Side-chain substitutions in a minibinder against a Planctomycetota carrier domain

The target was a carrier domain-containing protein from Planctomycetota, possibly a single domain of it. The site was a helical stretch, part hydrophobic and part acidic, together with the neighboring loops. Every structure and binding outcome here was computed, and none was measured in an assay.

Target sequence: MVRISYLIVKELCMAKTKAQITEVVAEVLAEIQASSGREPVAITGQTCPIGDLPDFDSLNGVEATVELADRLGVEIPGVNVFVNEKGTKALRVSEITDNICSGLPTQGS

The starting design, an 83-residue minibinder: NEKDEKEIEKLEEELEKTENELRRVGEKYGIDKKEVDEFIDKANKILGNYRMKSARGRRLLKGAMKKFIAFMKEIMEKIKKAN

Modelled complex:
Amino acid sequence: MVRISYLIVKELCMAKTKAQITEVVAEVLAEIQASSGREPVAITGQTCPIGDLPDFDSLNGVEATVELADRLGVEIPGVNVFVNEKGTKALRVSEITDNICSGLPTQGS
Amino acid sequence: NEKDEKEIEKLEEELEKTENELRRVGEKYGIDKKEVDEFIDKANKILGNYRMKSARGRRLLKGAMKKFIAFMKEIMEKIKKAN
């Protein structure tokens, strides 16, 4: 058995998880905006949902955090994943994805 | 099921208590009453979207109430620290 093949499989799984998390974040944001009657806006990794999305505020950030935790089947620490820990800076979708992914346990021991 | 409904009832009681405390803290420290009331009203409107009978809806309602309670407590602590 080659130890290199184990490491390659592990890194591929983490990359898919980040892509999946980003897709779910974008879906949740789009659904909240649509259900609120707001015009659709393109969501990319550079989007700061609080600030860039019409009328998306901290309460919507908490709402979206609950939806993300449920859809991803994970616990998300804190009340609002769309801001930094102090609540002083709105985060980009790429940063939100990284924070969610870093909070996931690795498979195995 | 009945265990989930009792937990939701307890969370609703805690949420109402927390909302009342937020109003009281806002009044004490001179936060505009209209702004506090609008914040609470929006939170309850969002929670209203989860008041369906499905298992997913009940799970989301519990999660959202817990998060809004925690968020209101964080806001109250920030108000107190600023004074």

On the target, L59, V62 and V66 formed a hydrophobic strip, with V79 close by in a loop. Around them lay the acids D57, E63, E67 and D70, and the backbone of I76 and G78. The binder met this surface with its second and third helices. Each variant was compared with the working design, meaning the best one so far.

1. The first variant was I46->T + K67->I. Binder I46 had rested against target L59 and E63, while binder K67 lay along target V62 and V66 and hydrogen-bonded to the backbone at I76 and G78. Swapping in the pair left a far weaker predicted binder, with no reliable placement on the target. Threonine offers less hydrophobic surface and isoleucine has no side-chain donor, so either could have been responsible.

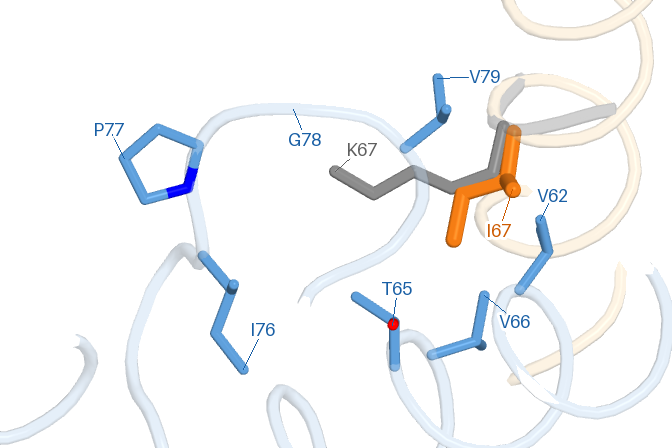
K67->I, laid onto the earlier design's pose near target V62, V66, I76 and G78, with the old side chain gray, the new one orange and target residues blue. Here and below, any dashes link polar atoms that lie close in one sampled model; the text counts only contacts that most of the models share.

2. K67->D changed only that lysine, the binder's link to the target's loop backbone. Predicted affinity stood far below that of the working design, and the binding position became uncertain. Aspartate is short and negative, so it was probably ill suited to backbone carbonyls that had accepted hydrogen bonds from lysine.

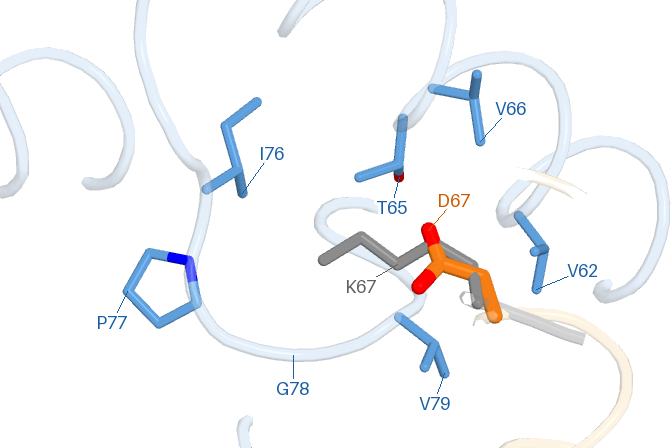
K67->D beside target V62, V66, I76 and G78.

3. Next came R56->W + F71->L. Binder R56 had formed salt bridges with target E67 and D70, and binder F71 had covered target S58, L59, V62 and V79. This variant was a weaker predicted binder than the working design. Tryptophan only grazed target D70, and leucine kept just V62 and V79. Binder K53 picked up a salt bridge to target E67, but that apparently did not cover the combined losses.

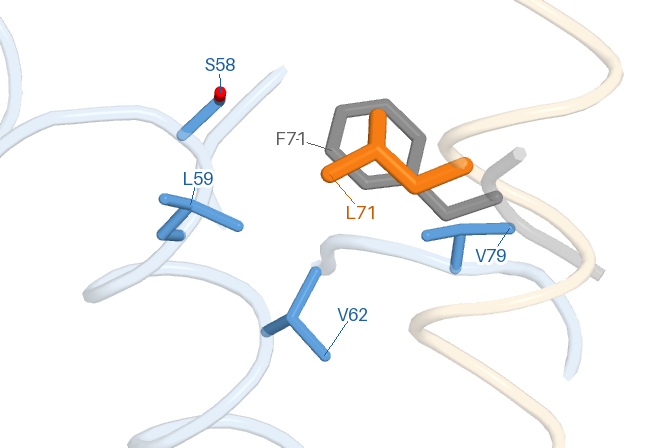
F71->L with target S58, L59, V62 and V79.

4. A43->Y + I46->Y put aromatic rings on the binder's second helix, where A43 had hardly reached target L59 and I46 had met L59 and E63. The pair amounted to a large downgrade in predicted binding, and no dependable complex emerged. The rings may have crowded the space around target L59, though neither was tested alone.

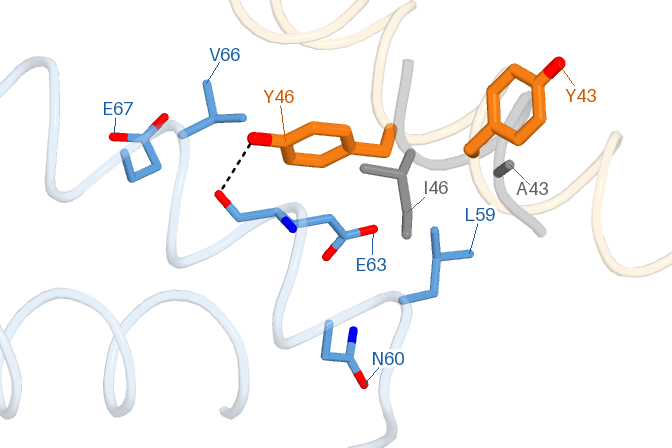
A43->Y + I46->Y near target L59, N60, E63, V66 and E67.

5. F39->R replaced another binder residue that leaned on target L59. Computationally, this variant bound comparably to the working design, and it was not kept. Arginine made only glancing contact with that leucine, which suggested that the phenylalanine had contributed little.

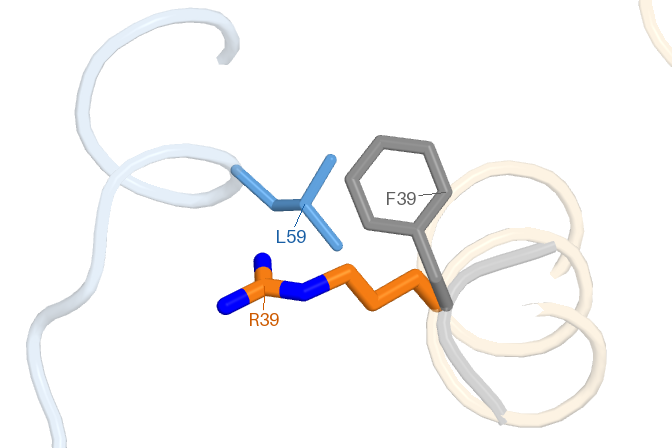
F39->R next to target L59.

6. K67->Y put a ring in place of the binder lysine that ran past target V62 and V66 to the loop. Modeling suggested that the binder lost affinity. Tyrosine lay against target T65, V66 and V79 and kept the hydrogen bond to I76, but not the one to G78. A neutral hydroxyl seemed only a partial substitute for lysine's charged tip.

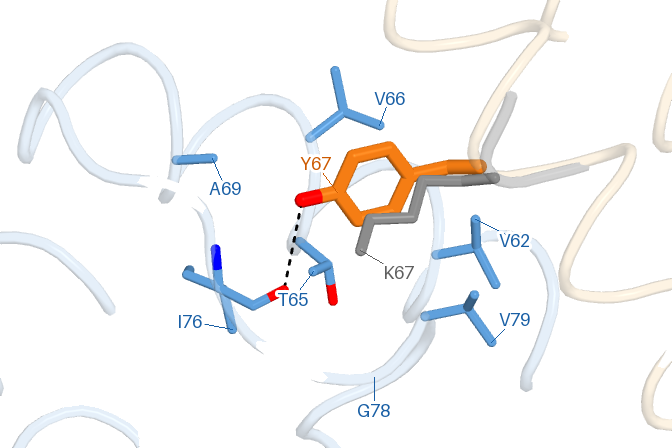
K67->Y among target V62, T65, V66, I76, G78 and V79.

7. K67->P + E74->R altered the same lysine along with binder E74, which had touched target V79. Swapping these in left a weaker predicted binder. Proline contacted target V62 and V79 but made no hydrogen bonds to the loop, and arginine found no lasting partner. The missing bonds were a plausible cost, as was proline's tendency to distort a helix, but the arginine's share was unknown.

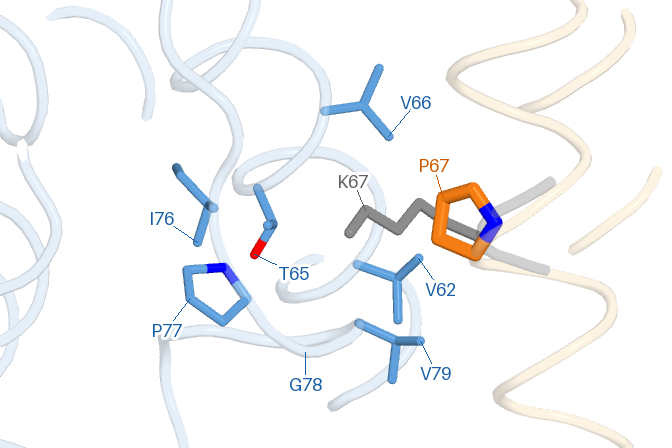
K67->P near target V62, V66, I76, G78 and V79.

8. I46->V + R56->S shortened two binder side chains, one touching target L59 and E63, the other paired with target E67 and D70. Computed affinity stood far below that of the working design. Valine reached only E63, serine held no persistent contact, and binder K42 lost its hydrogen bond to target N60. Giving up hydrophobic cover and salt bridges together probably explained the size of the drop.

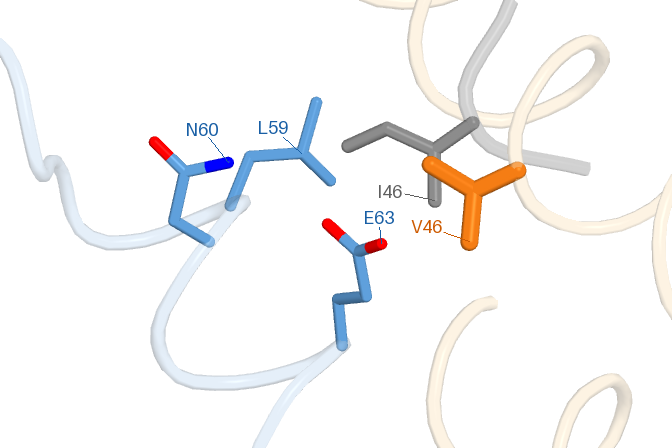
I46->V with target L59, N60 and E63.

9. A43->I + A70->V enlarged two binder alanines that had only brushed target L59 and V79, respectively. This variant was a stronger predicted binder and became the working design. Isoleucine now settled against target L59 and valine against V79, while binder K67 added contact with target T65. Modest hydrophobic extensions seemed to fill gaps, although the credit could not be divided between them.

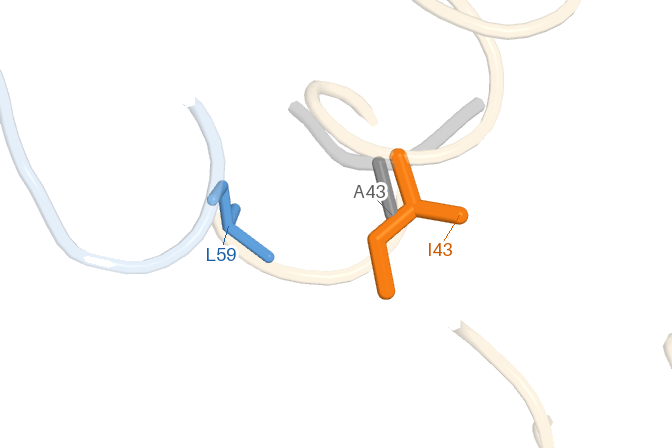
A43->I beside target L59.

10. In I46->H + A64->R, the binder isoleucine had bordered target L59 and E63, and the alanine had sat on target V66. The pair was a downgrade to modeled binding. Histidine kept contact with L59 and hydrogen-bonded to E63, and arginine kept V66 and formed a salt bridge to E63. However, binder K42 lost its salt bridge to target D57. That loss, or the cost of burying polar groups, may have outweighed the new bonds.

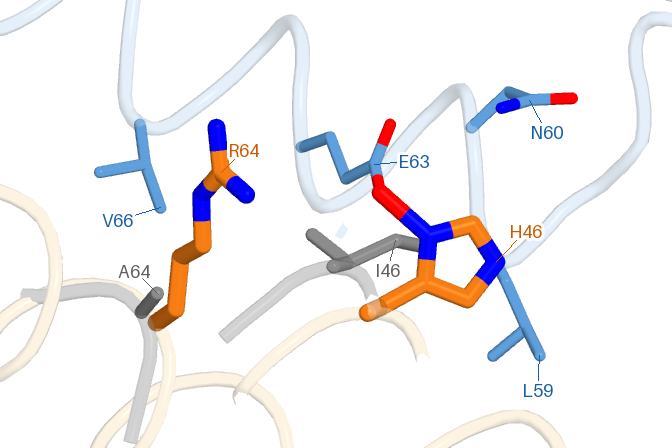
I46->H + A64->R with target L59, N60, E63 and V66.

11. L60->E + F68->L changed a binder leucine that spanned target V66, E67 and D70, and a phenylalanine that covered target L59 and V62. Computationally, the variant bound far less favorably than the working design. The glutamate sat close to the like charges of target E67 and D70, the new leucine reached only V62, and binder K42 again lost target D57. Repulsion and thinner hydrophobic cover were both likely contributors.

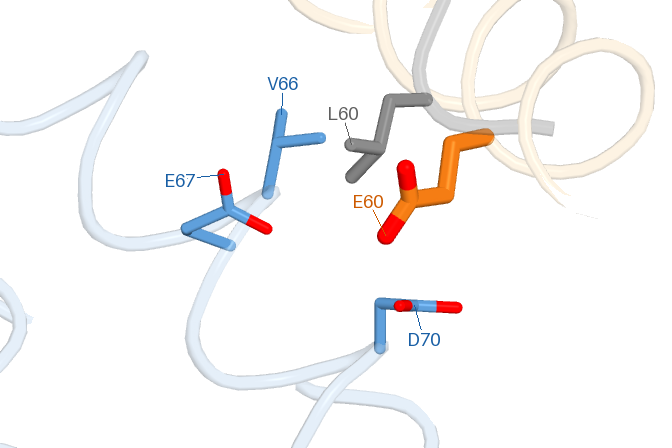
L60->E facing target V66, E67 and D70.

12. I46->H was then tried alone, at the binder position between target L59 and E63. Modeling suggested a loss of affinity. Histidine touched target L59 and N60 and hydrogen-bonded to E63, but binder K42 parted from target D57 and binder I43 from target L59. Histidine was thus enough to lower the prediction without A64->R, perhaps because its ring unsettled neighbors that isoleucine had accommodated.

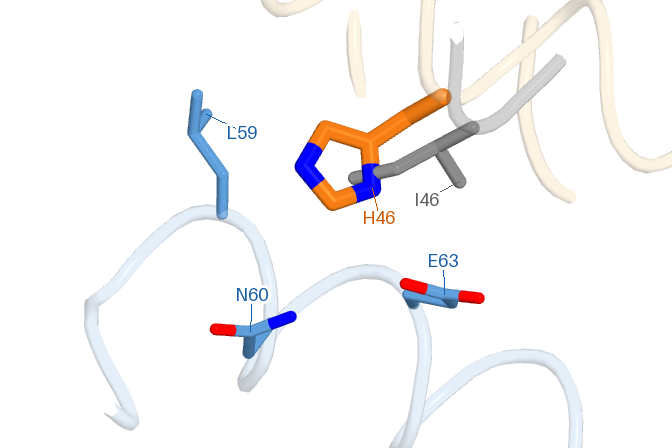
I46->H with target L59, N60 and E63.

13. K67->E + F71->L replaced the binder lysine bonded to target I76 and G78, and the ring covering target S58, L59, V62 and V79. Swapping in both left a far weaker predicted binder that could not be placed with confidence. This echoed the aspartate result and fitted the idea that the loop disfavored acids, although the smaller leucine may have added to the damage.

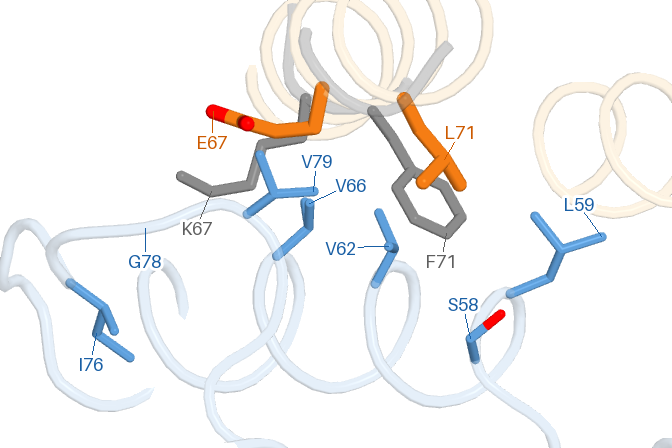
K67->E + F71->L near target S58, L59, V62, V66, I76, G78 and V79.

14. F71->W enlarged the binder ring lying over target S58, L59, V62 and V79. Predicted affinity stood below that of the working design. Tryptophan touched the same residues, and binder K67 shifted from target T65 toward V62 and G78. These contacts did not explain the decline; possibly the larger ring fitted less comfortably.

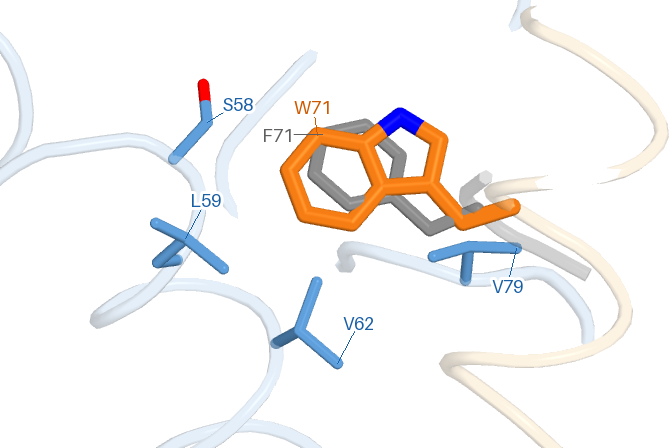
F71->W over target S58, L59, V62 and V79.

15. A64->L extended the binder alanine that sat on target V66. This variant was a stronger predicted binder and took over as the working design. Leucine contacted both target V66 and E63, and binder Y50 gained close contact and a hydrogen bond with E63. Arginine had reached the same residues from this position, but alongside I46->H, so the two could not be compared cleanly. Leucine probably helped by burying more nonpolar surface.

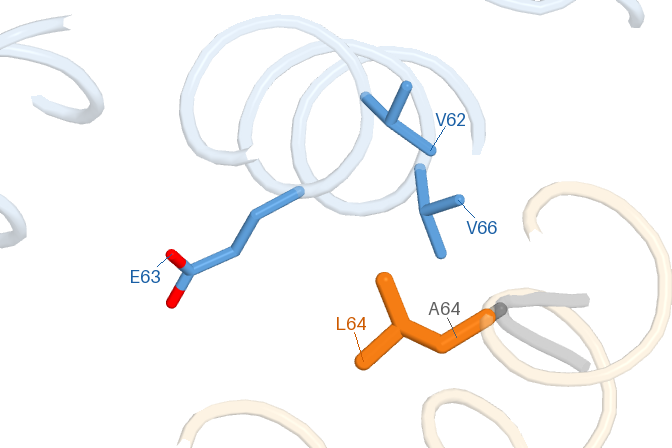
A64->L beside target V62, E63 and V66.

16. L60->I moved the branch point of the binder side chain lying across target V66, E67 and D70. It was a neutral substitution for predicted binding and was not kept. Isoleucine maintained the same contacts, as might be expected of a similarly sized hydrophobe. Elsewhere, binder F71 lost target V79 and binder K78 lost its hydrogen bond to the target K86 backbone, at no evident net cost.

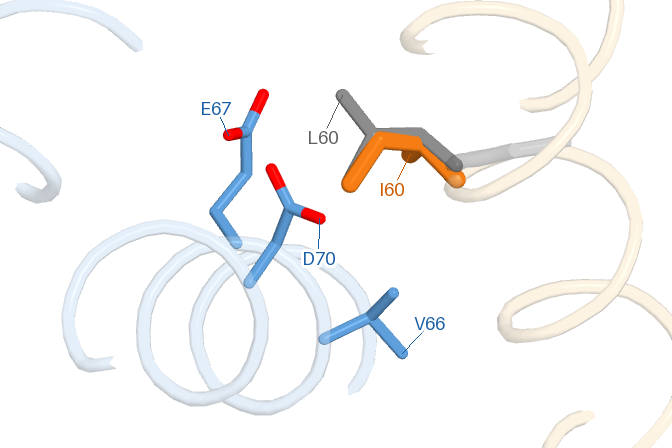
L60->I against target V66, E67 and D70.

17. E74->Q removed the charge from a binder residue that by now only skimmed target V79. Computationally, the variant bound comparably to the working design, which stayed in place. Glutamine was just as distant a partner for V79, suggesting that this position lay at the fringe of the interface.

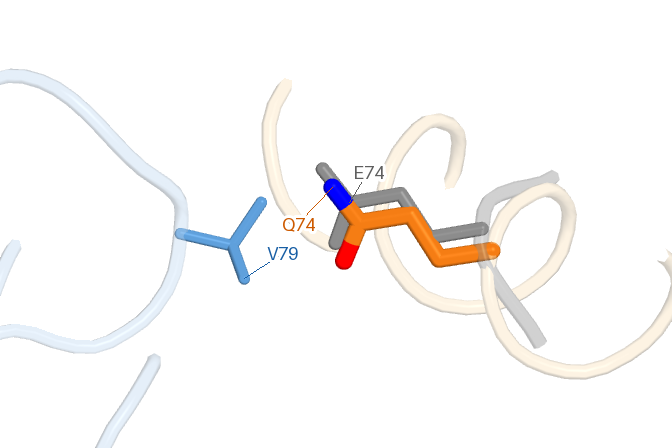
E74->Q near target V79.

The best design overall was variant 15, carrying A43->I + A64->L + A70->V. It was predicted to bind far better than the starting design, with a confidently modeled interface.

Final sequence: NEKDEKEIEKLEEELEKTENELRRVGEKYGIDKKEVDEFIDKINKILGNYRMKSARGRRLLKGLMKKFIVFMKEIMEKIKKAN

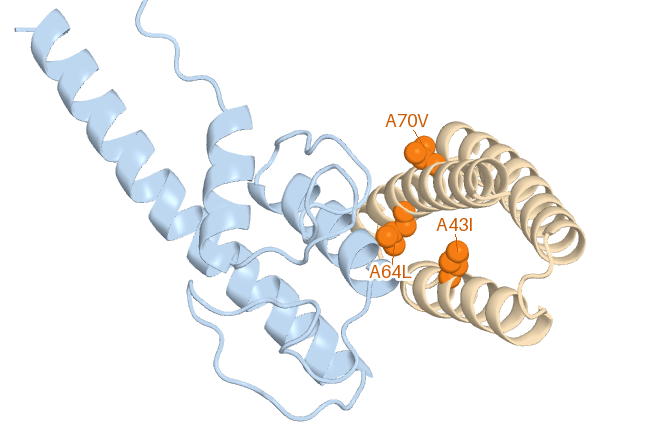
The whole final complex, with the target pale blue, the binder pale orange and the side chains that differ from the start shown as orange spheres.

The predictions favored close hydrophobic cover over target L59, V62, V66 and V79. On the binder, that meant leucine at 64, isoleucine at 43 together with valine at 70, isoleucine at 46, and leucine or isoleucine at 60. Phenylalanine was preferred to tryptophan at binder 71, and leucine at 68 or 71 appeared only in paired substitutions that fared worse. Binder positions 39 and 74 each tolerated a change.

Around this core, the predictions favored lysine at binder 67, reaching the target backbone at I76 and G78; every variant that replaced it fell behind. The best design also kept binder K42 paired with target D57, R56 with target E67 and D70, R59 with target D70, and Y50 hydrogen-bonded to target E63 and E67, though none of these was tested alone.

The predictions argued against an acid at binder 67 and histidine at 46. Less directly, they warned against an acid at 60, tyrosines at both 43 and 46, and shortening 46 and 56 together. The modeled gains came from turning alanines at the interface into medium-sized aliphatic residues while keeping the charged contacts around them.